Interviewer: The target is the iron transporter FeoA: MKKLSQLQIGKTGIIKEFTDLEMSLKLMEMGCLPGEEIKVERVAPLGDPIAVNVSGYMLSLRKQEASTIILQ

The starting binder is a nanobody: QWQLVESGGGLVQAGGSLRLSCTASGFTVSSKWMGWYRQTAGNEREWVAAITARGRPVYADSVKGRFTISRDNAKNTVYLQMNSLKPEDTAVYYCAAHRRRSGGGGGGRFYWGQGTPVTVSS

Predicted structure:
């Protein structure tokens, strides 16, 4: 089980599923959709937030949000 | 206005097959994220399958190998072919589409159909 919060800077994963239903609705509306590629572009000095690229679109995630995203 | 209409639900015996259709109006299904969800009585909706904007099909583990999502751009329709059906697949099936916001951001909102009921008898 690989979480987005564990993905190193510069690495890409494919979104598989979510561990939190309520958070998943928020994340999916933000563009974190099952099957989309997601790359960690930057991590703030304190480890939170995380800047990611989802299929060409930049978005910022809290570490807690990223921990609910399971990668393939 | 974006609208989705599901069809193809019904009663089928375990081991049987059904094909669900989701016809869109107000937009073209090509180049869009389209998905299927299902809901059983007393439970939250669960994701079943999706086809990404670029055409990548993805499936929940519970249906992988049995269900196939596809799209027909000429008919503006997304299909869910459901084979080897089990009583556990009994649910109301909903089609979903993600509408990206104008201006280049990745966010947007979901649009849902009214659902099509599927019953799989043992």
């Amino acid at each position: 089980m690989k979480k987005l919060s564990q993905l190193q800077i510069g690495k890409t994963g494919i979104i598989k599923e979510f561990t939190d239903l309520e958070m998943s609705l928020k994340l999916m509306e933000m563009g974190c959709l099952p099957g989309e590629e997601i790359k960690v572009e930057r991590v703030a000095p304190l480890g939170d937030p995380i800047a990611v690229n989802v299929s060409g679109y930049m978005l910022s995630l809290r570490k807690q949000e990223a921990s609910t995203i399971i990668l393939q | 206005q974006w609208q989705l209409v599901e069809s193809g639900g019904g009663l089928v015996q375990a081991g049987g097959s059904l094909r669900l259709s989701c016809t869109a109006s107000g937009f073209t299904v090509s180049s869009k994220w389209m998905g299927w969800y299902r809901q059983t009585a007393g439970n939250e909706r669960e994701w079943v399958a999706a086809i990404t904007a670029r055409g990548r099909p993805v499936y929940a583990d519970s249906v992988k190998g049995r269900f196939t999502i596809s799209r027909d751009n000429a008919k503006n329709t997304v299909y869910l072919q459901m084979n080897s059906l089990k009583p556990e697949d009994t649910a109301v099936y909903y089609c979903a589409a993600h509408r990206r916001r104008s201006g280049g951001g990745g966010g947007g909102r979901f649009y849902w159909g009214q659902g099509t009921p599927v019953t799989v008898s043992s």

How does it sit?

Designer: All structures and binding effects here are predictions from modelled interfaces, not measurements. In sequential numbering, the binder's Trp33, His98 and Phe110 cover a hydrophobic patch formed by target Met28, Leu33 and Pro34. CDR2 lies along target Pro34 to Glu36, and binder Arg56 and Asp61 form salt bridges with target Glu37 and Lys16, respectively.

Interviewer: With that as the baseline, what does Arg109 to Lys do in CDR3?

Designer: Arg109 only grazes target Glu29. Predicted affinity is essentially unchanged, so the baseline stays. Lysine keeps both the charge and the marginal contact.

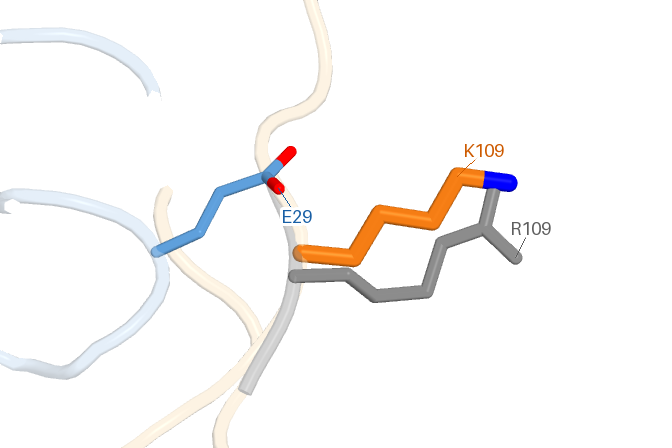
Arg109 to Lys beside target Glu29, with the old side chain gray, the new one orange and target residues blue. Only one of the repeated predictions is pictured each time, with dashes for its possible hydrogen bonds; the text follows the consensus of the predictions, so the two can differ.

Interviewer: And Gly104 to Thr, in the same loop?

Designer: Gly104 brushes target Tyr57. The variant is predicted to bind about as well, with threonine making similarly faint contact.

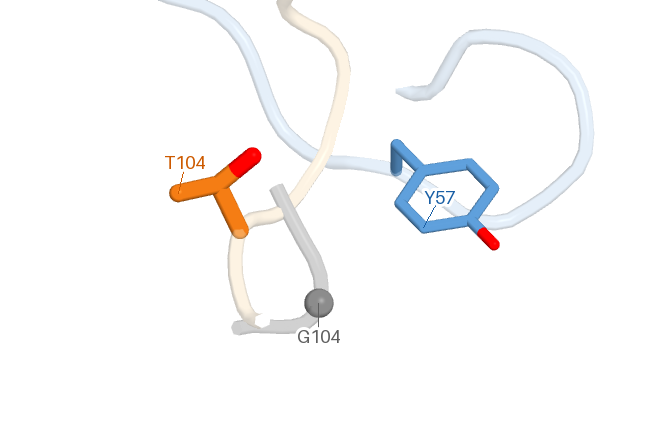
Gly104 to Thr near target Tyr57.

Interviewer: What about Gly107 to Met?

Designer: This glycine skims target Glu29, Met30 and Gly31. Predicted affinity holds level. Methionine settles against target Met30, but that contact apparently adds little.

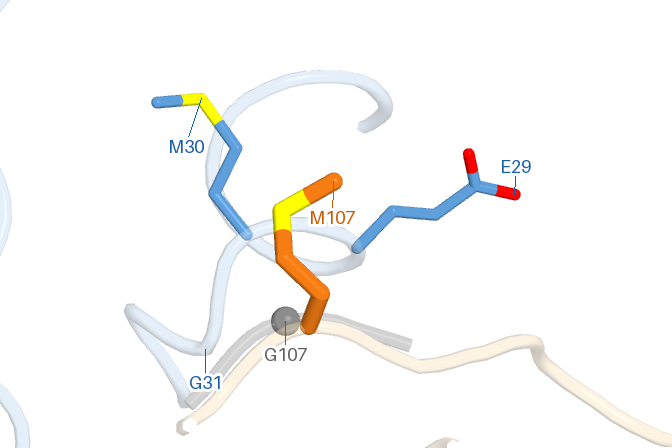
Gly107 to Met with target Glu29, Met30 and Gly31.

Interviewer: Next door, Gly108 to Tyr?

Designer: Gly108 makes a backbone-to-backbone hydrogen bond with target Glu29. The substitution is predicted to diminish binding. No reliable pose emerges, perhaps because such a close approach leaves no room for a ring.

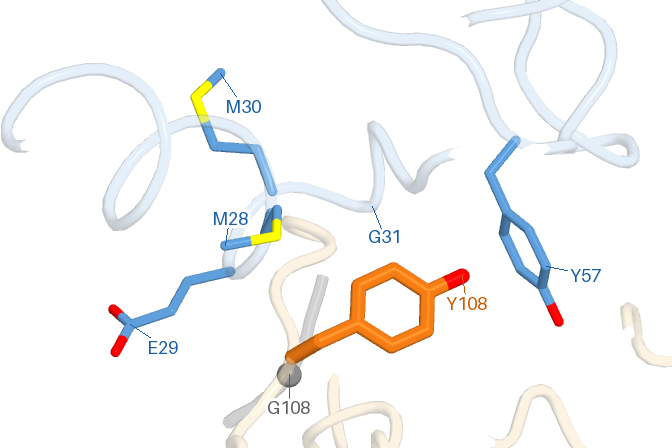
Gly108 to Tyr with target Met28 through Gly31 and Tyr57.

Interviewer: How does Gly105 to Asp fare?

Designer: Gly105 lightly touches target Tyr57. Predicted binding is much the same, and the starting design remains the baseline. Aspartate skirts target Met30, Tyr57 and Met58 without engaging them firmly.

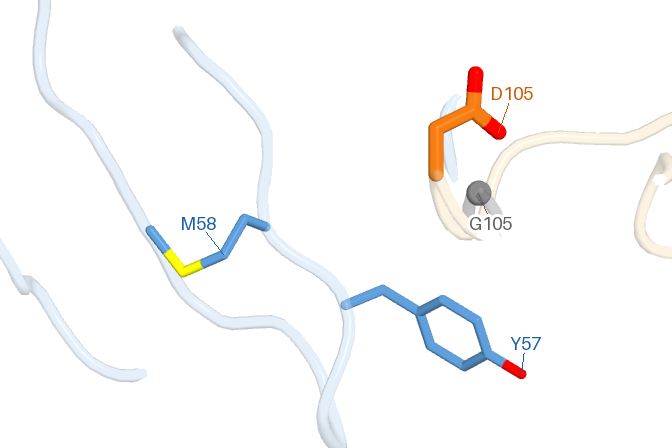
Gly105 to Asp near target Tyr57 and Met58.

Interviewer: In the binder's CDR2, what about Pro57 to Thr?

Designer: Pro57 has no steady contact with the target. Predicted affinity is higher, and this variant becomes the baseline. Threonine has no steady contact either, so the contacts don't explain the gain.

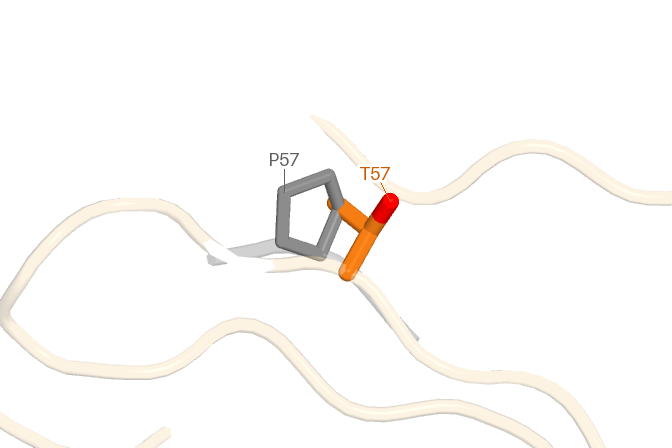
Binder Pro57 to Thr, with no target residue close enough to draw.

Interviewer: Ala50 to Phe together with Gly106 to Tyr?

Designer: Ala50 in CDR2 grazes target Pro34, while Gly106 in CDR3 skims target Met30, Gly31 and Tyr57. The pair lowers predicted affinity. The binder's placement becomes uncertain; either ring might crowd the interface.

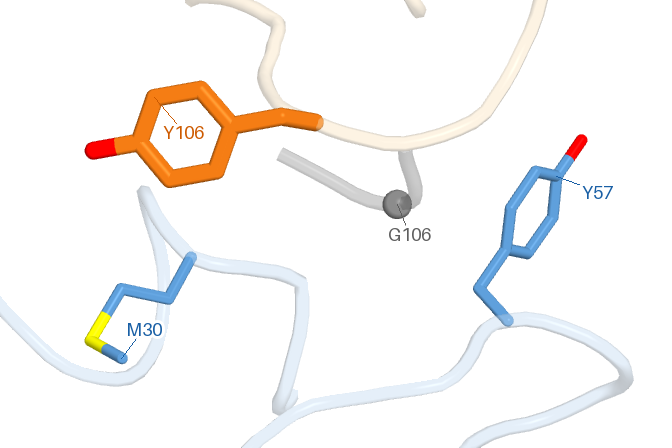
Gly106 to Tyr, laid onto the baseline pose, with target Met30 and Tyr57.

Interviewer: What happens with Trp33 to Met, in CDR1?

Designer: Trp33 rests on target Met28, Leu33 and Pro34 and hydrogen-bonds to the Pro34 backbone. Predicted affinity is lower. The binder adopts a different pose, with Met33 against target Leu25, Met28 and Glu29. Tryptophan's broad ring and its NH donor probably anchor the original arrangement, and methionine offers neither.

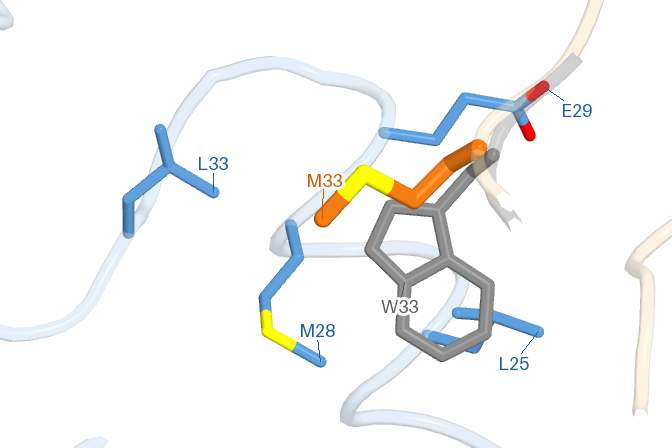
Trp33 to Met, the old binder laid onto the new pose, with target Leu25, Met28, Glu29 and Leu33.

Interviewer: And Arg100 to Met with Phe110 to Leu, both in CDR3?

Designer: Arg100 lies against target Tyr57, and Phe110 against target Met28, Glu29 and Leu33. Together the substitutions are predicted to boost binding, and both join the baseline. Met100 keeps the Tyr57 contact, Leu110 keeps Met28 and Glu29, and binder His98 gains a hydrogen bond to the target's Glu29 backbone. The loop may seat better, though neither substitution can be credited alone.

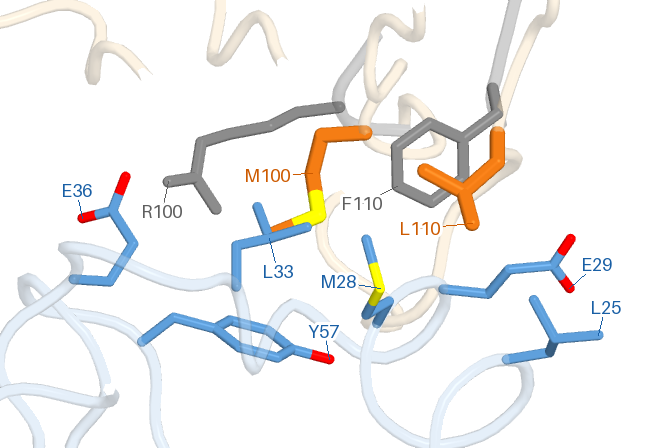
Arg100 to Met and Phe110 to Leu, with target Met28, Glu29, Leu33 and Tyr57.

Interviewer: What about Thr52 to Tyr?

Designer: Thr52, in CDR2, sits against target Gly35 and Glu36. Predicted affinity is far lower. There is no dependable pose, plausibly because tyrosine cannot fit where a small side chain meets the target's strand.

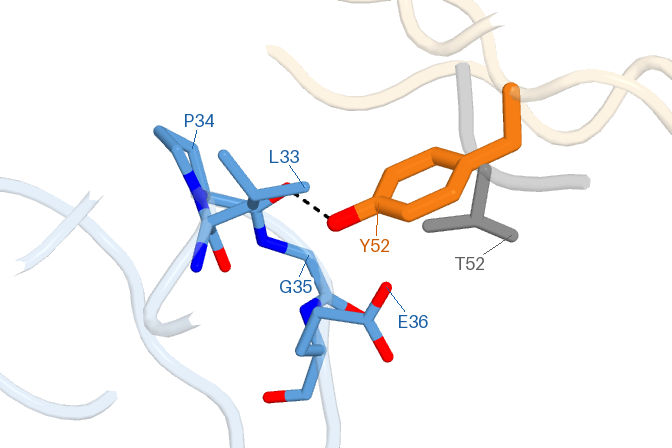
Thr52 to Tyr with target Leu33 through Glu36.

Interviewer: How about Leu110 to His?

Designer: Leu110 contacts target Met28 and Glu29. Predicted binding hardly moves, so leucine stays. Histidine keeps both contacts and adds a backbone hydrogen bond to Glu29, while the framework gains contacts with target Leu21, Glu22 and Leu25. Losses may offset this: binder Trp33 leaves target Met28, and binder His98 loses its hydrogen bonds to the target backbone.

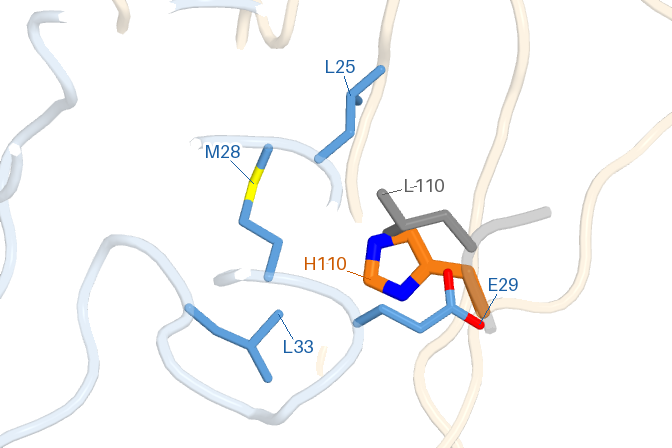
Leu110 to His with target Leu25, Met28, Glu29 and Leu33.

Interviewer: Ala50 to Met combined with Leu110 to Phe?

Designer: Ala50 just reaches target Pro34, and Leu110 rests on target Met28 and Glu29. This variant is predicted to diminish binding sharply, and its pose is unresolved. Earlier baselines accommodate Phe110, so bulk at binder position 50 is the likelier cause, although it isn't isolated.

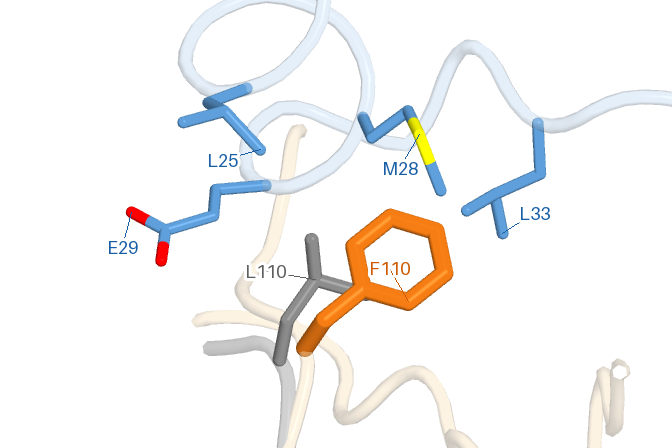
Leu110 to Phe, laid onto the baseline pose, with target Leu25, Met28, Glu29 and Leu33.

Interviewer: What of Trp33 to Gln with Gly108 to Glu?

Designer: Trp33 covers the hydrophobic patch and bonds to target Pro34; Gly108 bonds to target Glu29. Predicted affinity falls steeply. No trustworthy pose remains, possibly because two anchors are disturbed at once.

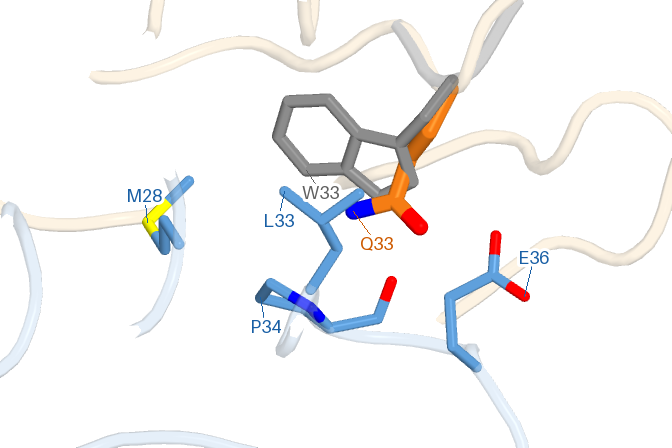
Trp33 to Gln, laid onto the baseline pose, with target Met28, Leu33, Pro34 and Glu36.

Interviewer: And Gly106 to Ser?

Designer: In this baseline, Gly106 brushes target Tyr57. Predicted affinity is comparable, so glycine stays. Serine only grazes target Met58 and Leu59, suggesting that a small side chain is tolerated at this edge.

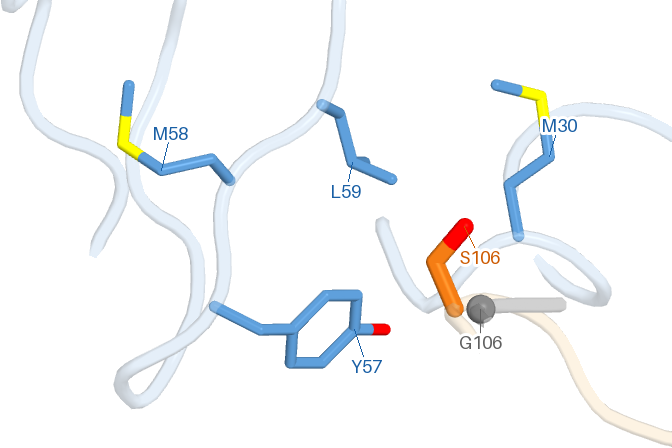
Gly106 to Ser with target Met30, Tyr57, Met58 and Leu59.

Interviewer: What does Gly108 to Pro do?

Designer: Gly108 still holds its backbone hydrogen bond to target Glu29. Predicted affinity is lower. Proline, which has no backbone NH, loses the bond and scarcely reaches Glu29. Taken with the tyrosine variant, this suggests the position needs glycine's small size and flexibility.

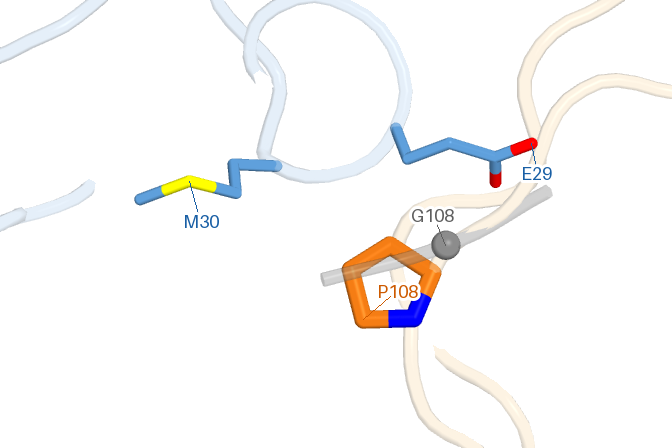
Gly108 to Pro with target Glu29 and Met30.

Interviewer: Trp33 to Val alongside Gly108 to His?

Designer: The original residues hydrogen-bond to the target backbone at Pro34 and Glu29, respectively. The pair is predicted to weaken binding. In a changed pose, Val33 meets target Met28 and Glu29, with a backbone hydrogen bond to the latter, and His108 meets target Lys26. These contacts apparently cannot replace the original ones.

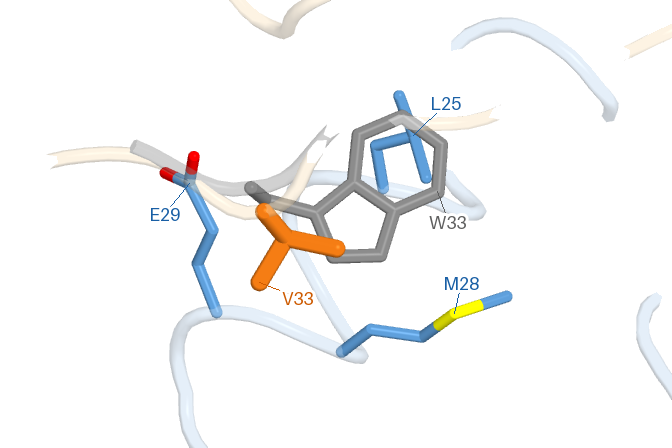
Trp33 to Val, the old binder laid onto the new pose, with target Leu25, Met28 and Glu29.

Interviewer: In CDR2, how does Val58 to Thr fare?

Designer: Val58 leans on target Pro34 and Gly35. There is no appreciable change in predicted affinity, and valine stays. The similarly shaped threonine keeps those contacts and hydrogen-bonds to target Gln72, which may only repay the cost of taking its hydroxyl out of water.

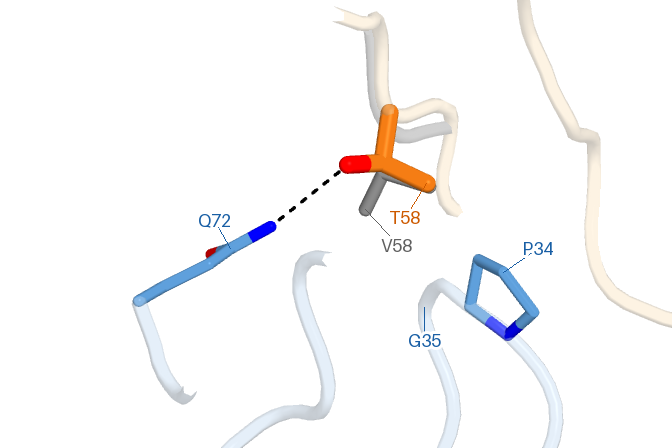
Val58 to Thr with target Pro34, Gly35 and Gln72.

Interviewer: And His98 to Phe, in CDR3?

Designer: His98 lies against target Glu29 and Leu33 and hydrogen-bonds to the backbones of target Met28 and Glu29. Predicted affinity is higher, making this the baseline. Phenylalanine keeps the packing without the hydrogen bonds, and binder Leu110 loses contact with Glu29. A nonpolar ring probably suits the surface around Leu33 better than a polar one.

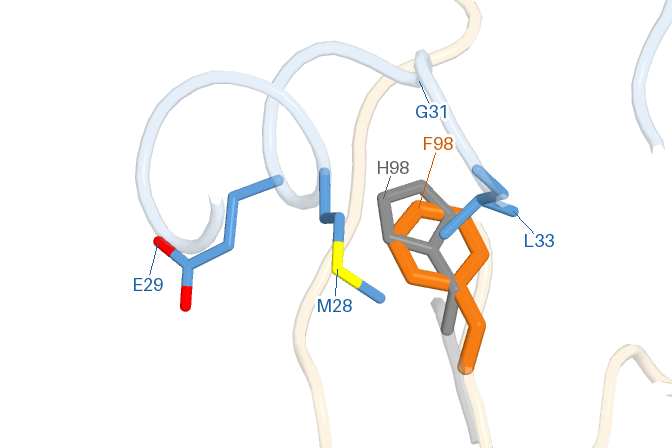
His98 to Phe with target Met28, Glu29, Gly31 and Leu33.

Interviewer: Which design comes out best overall?

Designer: The one carrying Pro57 to Thr, His98 to Phe, Arg100 to Met and Phe110 to Leu: QWQLVESGGGLVQAGGSLRLSCTASGFTVSSKWMGWYRQTAGNEREWVAAITARGRTVYADSVKGRFTISRDNAKNTVYLQMNSLKPEDTAVYYCAAFRMRSGGGGGGRLYWGQGTPVTVSS

Its predicted affinity is far higher than the starting design's, and its interface is modelled with confidence.

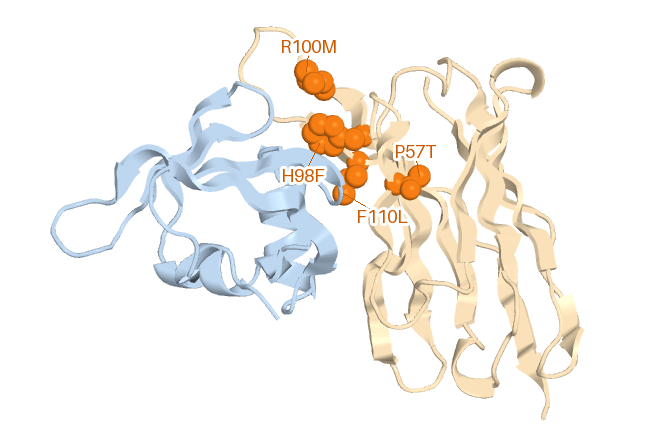
The final complex, with the target pale blue, the binder pale orange and side chains that differ from the start as orange spheres.

Interviewer: So what does this target want from a binder?

Designer: The predictions favor hydrophobic cover for target Met28, Leu33 and Pro34, supplied by binder Trp33, Phe98 and Leu110. Leu110 is favored in combination with Met100, and histidine does about as well at 110. They also favor Gly108 for its backbone bond to target Glu29. In CDR2, they favor a compact Thr52, valine or threonine at 58, and threonine over proline at 57. The salt bridges from binder Arg56 and Asp61 persist, though no variant tests them.

Single substitutions at binder positions 104 to 107 and 109 make little predicted difference. The changes to avoid are replacing Trp33 or Gly108, and adding bulk at binder position 52 or, less certainly, 50.